# An antibody Fv against ribosomal protein bL17

The starting design is an antibody Fv that sits across several helices and a neighboring strand of bL17, a protein of the bacterial large ribosomal subunit.

Target: MRHQKKKVTLDRKKAPREALLKNLTASVILYEKVKTTRAKAKAVQPLVEKMITLGKKGTLTARRELLSFLPTENPVKKIMEDLGKRYAGRTGGYTRIIKLGTRQGDAAEMVTIELV

Starting design: VH: EVQLVQSGAEVKKPGESLKISCKGSGYDFTLYAIGWVRQMPGKGLEWMGIIDPFAEVERYSPSFQGQVTISADKSITTAYLQWSSLKASDTAMYYCARTNLDNRLDYWGQGTLVTVSS VL: DIVMTQTPLSSPVTLGQPASISCRSSQSLLKYYSFRNLSWLQQRPGQPPRLLIYDVSKRASGVPDRFSGSGAGTDFTLKISRVEAEDVGVYYCMQNNYIPLTFGGGTKVEIK

Modelled complex:
């Protein structure tokens, strides 16, 4: 089956924010603790929490949603096989953001975002 | 077009420090991680650890935790492997390899031979 | 750590004949929703390893179709349908399911 996304992929080079957020979401799930800017952490925090909520459902529909968002299969596997169970008794607040201070160069506020 | 170019062969004595490099090109360095693999003479492959320069995360195999330091400099698209004090048993070929989040080690550097002799 | 056990250690093969390499993991690698986290690497003499097969059976870019992978659970196989001279080298299976990544001990394919 030929993928007809080649032209759309080239157009999406001009919107790298979506790819960034998807990759950062996957990284937080896999590494459970990630250093990033406060702005990026705030943007991905609700995405990470949504992914974990889907894992708690544990349905094939939830798996399909995860596959449609996340860039690779290992984060989906971890959500479905581990994180859904790990947070079964919790109704939210699966992540926290911890201030690290200001980065030299661009003075960006740096934080960690981590799973609770 | 994807290339990982490692620094040249090293001959060292026990107790010396060493930092070897792996420069990536032909792709967006921040979208992939770099893993380090050791191959001792006549032996198989051993995964040492990984650095994800986007996530600013390094993880080590338990066998190498505390033995080496893995780092990266995004501005020059380079990953590093370093020892504070080499041992004769560190004599090996060291490879860097690019990986996605599925850990597929899809492109490999040419290797850096490190010889540590008394 | 997931232990990967390869057999045979050495596989001398006549040119044009098939070769088959087995890899066994200490734990299942195919689990929930059919995720498949087994790769095969090829290391030709004097060269770095290269990715040959990923996800059990998918050929990496530029890998000829005489290479095929199969398997499930704990048992995986790499087959070369017709061995050519450039196929000489050591083949490693690798699980990429958990960190640390772990490799089989390698199988040397050589022409007899």
């Amino acid at each position: 089956m030929r993928h007809q996304k080649k032209k759309v992929t080239l157009d999406r080079k001009k919107a790298p924010r979506e790819a960034l957020l998807k990759n950062l979401t996957a990284s937080v799930i896999l590494y459970e603790k990630v250093k990033t800017t406060r702005a990026k952490a705030k943007a991905v925090q609700p995405l990470v929490e949504k992914m974990i909520t889907l894992g708690k459902k544990g349905t094939l529909t939830a798996r399909r949603e995860l596959l449609s968002f996340l860039p690779t299969e290992n984060p989906v596997k971890k959500i479905m096989e581990d994180l859904g169970k790990r947070y079964a008794g919790r109704t939210g607040g699966y992540t926290r953001i911890i201030k690290l201070g200001t980065r030299q160069g661009d003075a960006a506020e740096m934080v960690t975002i981590e799973l609770v | 077009e994807v290339q990982l170019v490692q620094s040249g062969a090293e001959v060292k004595k026990p107790g010396e420090s060493l930092k070897i490099s792996c420069k990536g090109s032909g792709y967006d360095f921040t979208l992939y991680a770099i893993g380090w693999v050791r191959q001792m003479p006549g032996k198989g492959l051993e995964w040492m650890g990984i650095i994800d320069p986007f996530a600013e995360v390094e993880r080590y195999s338990p066998s190498f935790q505390g033995q080496v330091t893995i780092s990266a400099d995004k501005s020059i698209t380079t990953a590093y492997l370093q020892w504070s004090s080499l041992k004769a048993s560190d004599t090996a070929m060291y490879y860097c390899a690019r990986t996605n989040l599925d850990n597929r080690l899809d492109y490999w550097g040419q290797g850096t031979l490190v010889t540590v002799s008394s | 750590d997931i232990v990967m056990t390869q057999t045979p250690l050495s596989s001398p093969v006549t040119l044009g004949q098939p070769a088959s390499i087995s890899c066994r993991s200490s734990q299942s690698l195919l689990k929930y929703y059919s995720f498949r986290n087994l790769s095969w690497l090829q290391q030709r003499p004097g060269q770095p390893p290269r990715l040959l097969i990923y996800d059990v059976s998918k050929r990496a870019s530029g890998v000829p179709d005489r290479f095929s992978g199969s398997g499930a659970g704990t048992d995986f196989t790499l087959k070369i349908s017709r061995v050519e001279a450039e196929d000489v080298g050591v083949y490693y299976c690798m699980q990429n399911n958990y960190i640390p990544l772990t490799f089989g001990g390698g199988t040397k394919v050589e022409i007899k």

All structures and outcomes here come from computational prediction of the interface, with nothing measured. Numbering is sequential along each chain, and binder residues are labeled heavy or light.

In CDR-H2, heavy Phe54 lies against target Leu20 and Leu24, heavy Asp52 and Val57 meet target Tyr31, and heavy Ala55 pairs backbone to backbone with target Lys35. CDR-H3 reaches the target's Thr72 to Asn74 stretch, while CDR-L1 rests near target Arg63, Lys77 and Glu81. This design is the first incumbent, the best so far, from which variants are made and against which they are judged.

## Heavy D102N and light Y33R

Heavy Asp102 hydrogen-bonds to target Thr72 and the backbone of Glu73 and Asn74, while light Tyr33 touches target Leu60 and Arg63. Modeled together, these mutations appear to impair binding severely. No reliable pose emerges, so the damage cannot be traced to either.

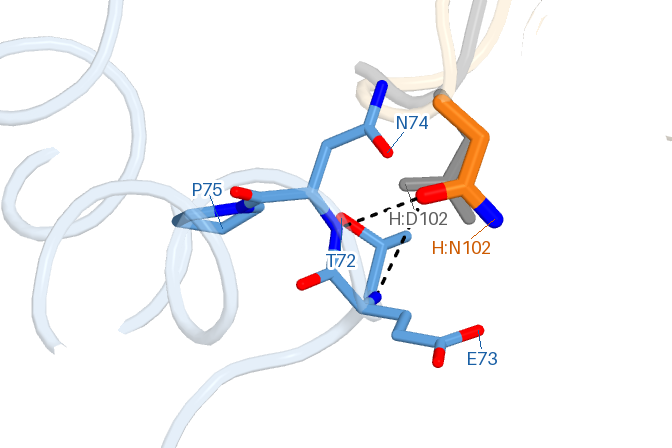
Heavy D102N, with the old side chain gray, the new one orange, and target Thr72 through Pro75 blue. In every panel, a dashed line is a polar contact in that particular model; the description keeps to bonds found in a majority of the models.

## Heavy D52N and D102N

Heavy Asp52 hydrogen-bonds to target Tyr31, and heavy Asp102 holds target Thr72 through Asn74. After both become amides, the Fv is predicted to bind more loosely. The pose is again uncertain. Suspicion falls on the shared D102N, since a carboxylate suits backbone NH groups better than an amide does, but neither variant isolates it.

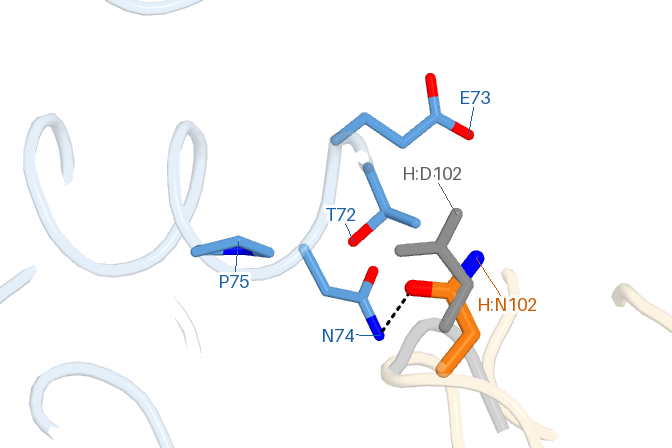
Heavy D102N beside target Thr72, Glu73 and Asn74.

## Heavy E56Y

Heavy Glu56 lies against target Lys35. Should it become tyrosine, recognition is predicted to continue essentially unaltered. The ring also rests on that lysine, apparently an even exchange, and the incumbent stays.

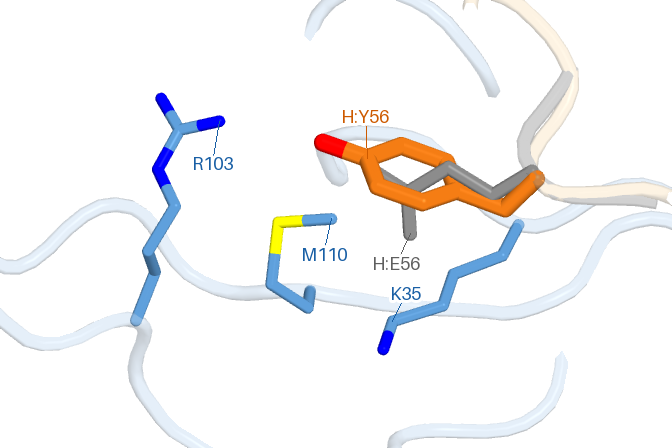
Heavy E56Y with target Lys35, Arg103 and Met110.

## Heavy F54L

Heavy Phe54 covers target Leu20 and Leu24. What leucine does to predicted binding is improve it, and F54L is carried forward. Heavy Leu54 keeps only the contact with target Leu20, so added contact is not the explanation. Perhaps a smaller aliphatic group fits this hydrophobic helix face more comfortably than a rigid ring.

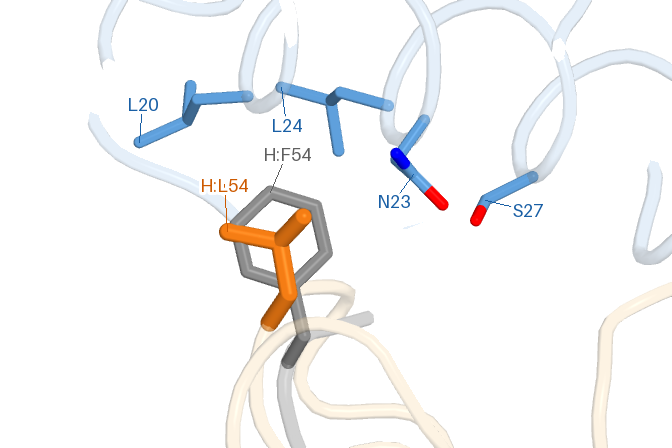
Heavy F54L with target Leu20, Asn23 and Leu24.

## Heavy N100D and D102S

Heavy Asn100 has no persistent partner, whereas heavy Asp102 grips target Thr72 through Asn74. In the model, this pair appears to weaken binding greatly, and it is dropped. Yet heavy Ser102 preserves the hydrogen bonding, giving up only packing against target Thr72. Moving the negative charge from heavy position 102 to 100 may be costly, though the contacts do not settle it.

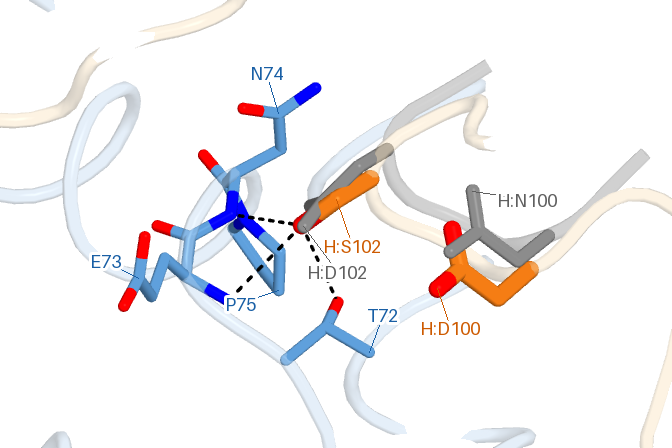
Heavy D102S and N100D with target Thr72 through Pro75.

## Heavy L54F and V57F

Heavy Leu54 touches target Leu20, and heavy Val57 nestles against target Tyr31 and Val34. With phenylalanine at both, the Fv is expected to bind far more loosely than the incumbent. It cannot be placed with confidence. Undoing F54L probably contributes, and a ring may crowd the space the valine fills.

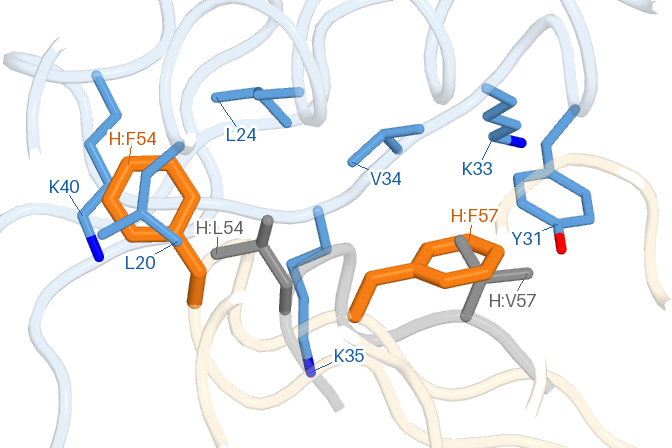
Heavy V57F and L54F with target Leu20, Leu24, Tyr31 and Val34.

## Heavy L101I and D102H

Heavy Leu101 contacts target Leu30 and Thr72, next to the hydrogen bonds of heavy Asp102. Should both be replaced, recognition is expected to deteriorate sharply, so the incumbent stands. There is no dependable pose to inspect, but a beta-branched residue and a bulky imidazole could each distort the CDR-H3 tip.

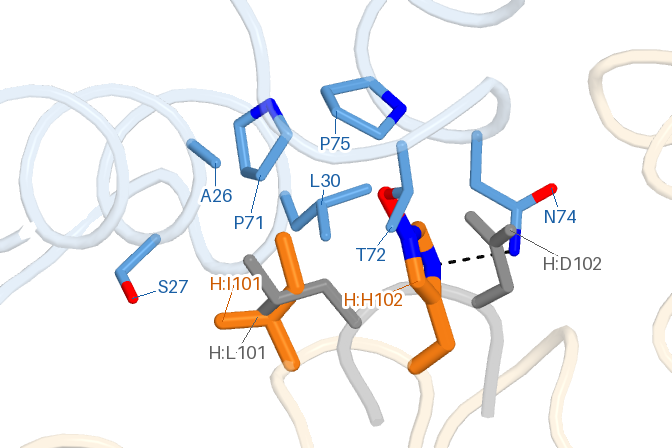
Heavy L101I and D102H with target Leu30, Thr72 and Asn74.

## Heavy L54F and light Y33H

In the incumbent, heavy Leu54 meets target Leu20, and the backbone of light Tyr33 hydrogen-bonds to target Glu81. This variant's computed effect is to reduce binding greatly, and it is discarded. Heavy Phe54 regains target Leu24, while light His33 only grazes target Glu81. The reversion and a looser CDR-L1 may share the blame.

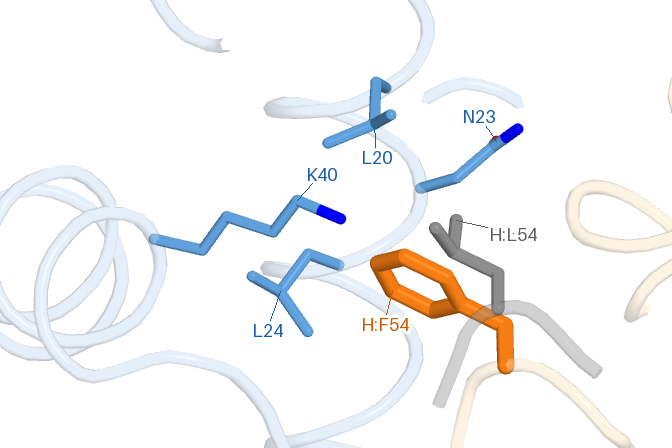
Heavy L54F with target Leu20, Asn23 and Leu24.

## Heavy D52N and light F35T

Heavy Asp52 hydrogen-bonds to target Tyr31, while light Phe35 now has no stable contact. Modeled as a pair, the mutations appear to enhance binding, and both enter the incumbent. Heavy Asn52 keeps the same bond and light Thr35 finds no steady partner, so the contacts leave the gain unexplained. A neutral amide may be cheaper to bury against the tyrosine, or losing an idle ring may let CDR-L1 settle. The result also points further toward D102N as the trouble in the earlier double amide.

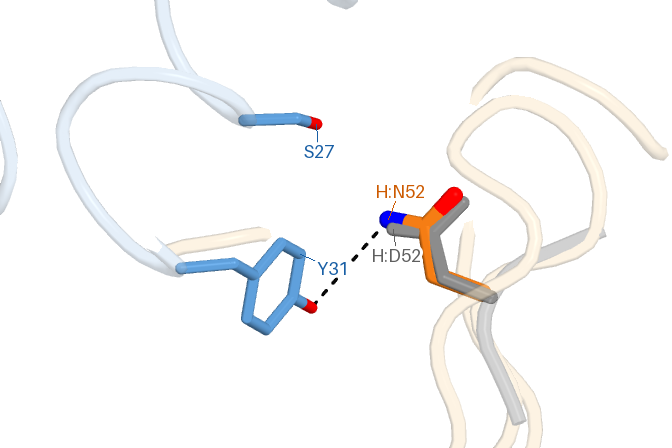
Heavy D52N with target Ser27 and Tyr31.

## Heavy E56R and light N96F

Heavy Glu56 now forms a salt bridge with target Lys35, and light Asn96 brushes target Asn74. After both mutations, the Fv is predicted to bind much as before, and neither is kept. Heavy Arg56 lies along target Lys35 and Met110, and light Phe96 makes no lasting contact. CDR-H3 gains packing, but heavy Asp102 loses its bond to target Thr72. Tolerance of a charge reversal suggests the salt bridge matters little, unless gains and losses cancel.

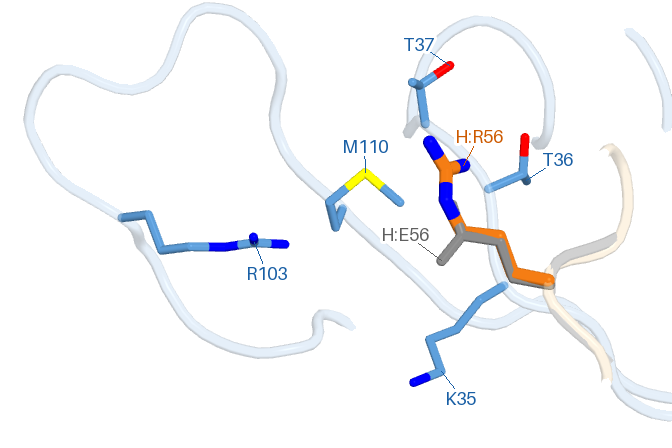
Heavy E56R with target Lys35, Arg103 and Met110.

## Heavy E56Y in the new background

Tyrosine this time replaces a heavy Glu56 that is salt-bridged to target Lys35. Should the swap be made, predicted recognition stays about level, so the glutamate remains. Heavy Tyr56 contacts target Lys35 and Met110 and hydrogen-bonds to target Arg103. These gains plausibly just offset the lost bridge and the parting of heavy Val57 from target Val34.

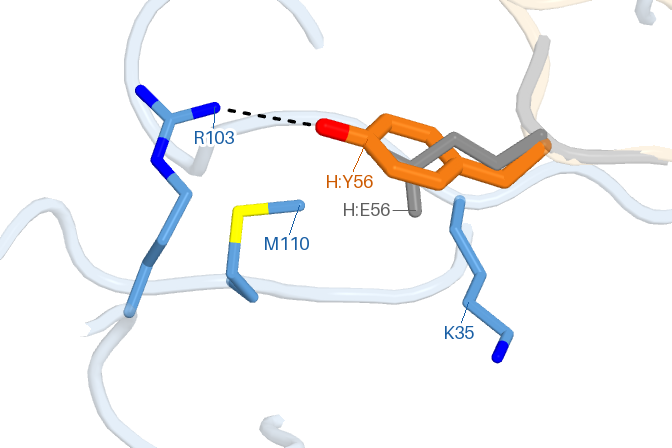
Heavy E56Y among target Lys35, Arg103 and Met110.

## Heavy T30M and light K31S

Heavy Thr30 has no regular contact, and light Lys31 skims target Lys77 and Glu81. What this variant does to modeled binding is improve it, making it the incumbent. Heavy Met30 just reaches target Leu20, against which heavy Leu31 now settles. Light Ser31 sits against target Lys77, which gains a hydrogen bond from light Asn97. Removing a lysine near another lysine may relieve repulsion, and methionine may extend the hydrophobic patch, but their shares cannot be separated.

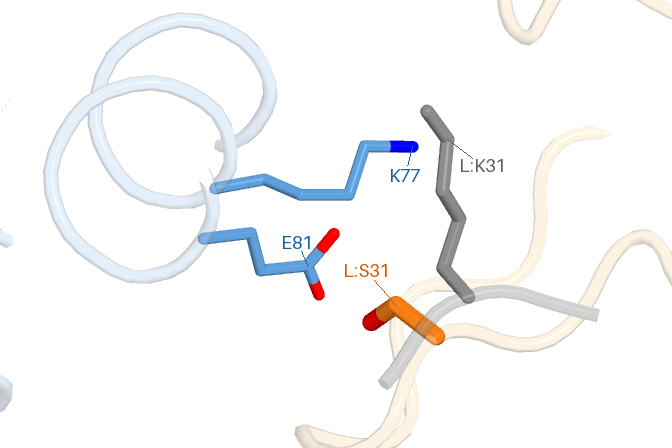
Light K31S with target Lys77 and Glu81.

## Light Y32K and N37Y

Light Tyr32 grazes target Glu81, and light Asn37 hydrogen-bonds to target Asn74. In the model, these mutations appear to leave binding unaffected, and they are not retained. Light Lys32 forms no salt bridge with the glutamate, while light Tyr37 trades the hydrogen bond for contact with target Lys77. A new bond from the heavy Leu101 backbone to target Asn74 may compensate.

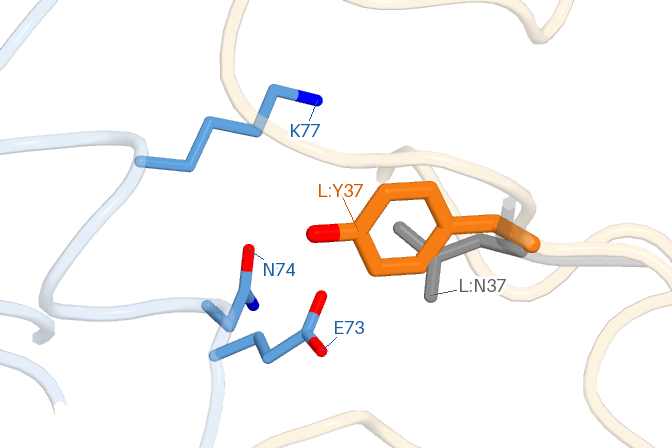
Light N37Y with target Glu73, Asn74 and Lys77.

## Heavy M30L and light Y33F

Heavy Met30 brushes target Leu20. Light Tyr33 lies against target Arg63, Met80 and Glu81, its backbone bonded to the arginine. After these mutations, the Fv is expected to bind about as tightly, and the incumbent holds. Heavy Leu30 stays peripheral, while light Phe33 contacts target Arg63, Leu67, Val76 and Lys77. This suggests that the ring matters more than its hydroxyl.

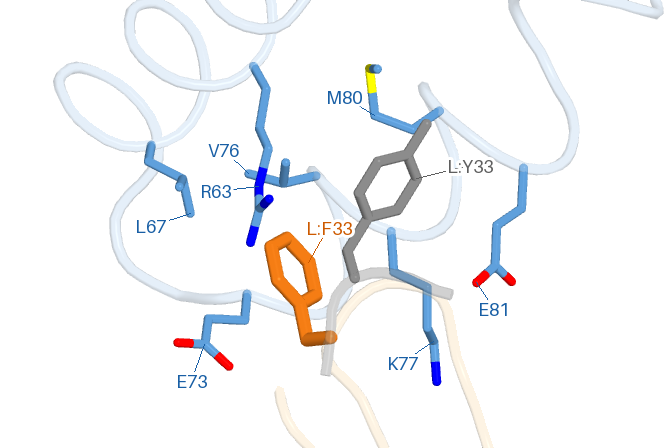
Light Y33F with target Arg63, Leu67, Val76 and Lys77.

## The resulting design

The best design carries heavy T30M, D52N and F54L with light K31S and F35T. Its interface is confidently modeled, and it is predicted to bind far better than the start.

Final design: VH: EVQLVQSGAEVKKPGESLKISCKGSGYDFMLYAIGWVRQMPGKGLEWMGIINPLAEVERYSPSFQGQVTISADKSITTAYLQWSSLKASDTAMYYCARTNLDNRLDYWGQGTLVTVSS VL: DIVMTQTPLSSPVTLGQPASISCRSSQSLLSYYSTRNLSWLQQRPGQPPRLLIYDVSKRASGVPDRFSGSGAGTDFTLKISRVEAEDVGVYYCMQNNYIPLTFGGGTKVEIK

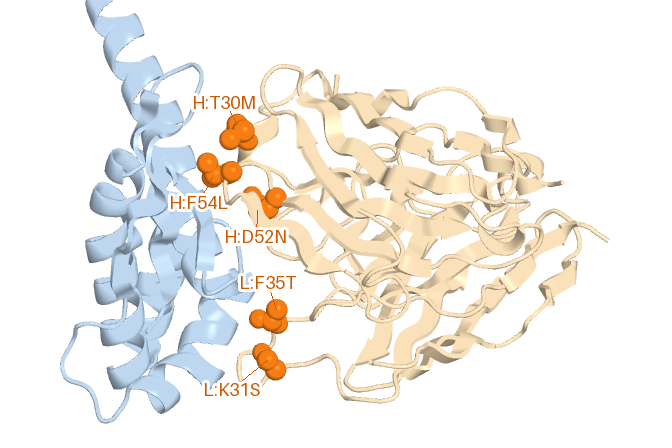
The final complex, with the target pale blue, the binder pale orange and the mutated side chains as orange spheres.

## What bL17 wants from a binder

The predictions favor aliphatic side chains on the helix bearing target Leu20, supplied by heavy Leu31 and Leu54. Around target Tyr31 and Val34, they favor a hydrogen-bonding residue such as asparagine at heavy 52, with compact residues at heavy 55 and 57. Heavy Leu101 and Asp102 are best kept against target Thr72: every variant replacing the aspartate fares worse in the models, although none changes it alone.

On the light chain, the favored arrangement has a small neutral residue at 31 beside target Lys77, and tyrosine or phenylalanine at 33. Light Thr35, Asn37 and Asn97 end up hydrogen-bonding to target Glu73, Asn74 and Lys77, respectively.

Heavy 56 tolerates acidic, basic and aromatic side chains with little predicted difference. The models argue against phenylalanine at heavy 54 and, on the weaker evidence of paired mutations, against a ring at heavy 57 and arginine or histidine at light 33.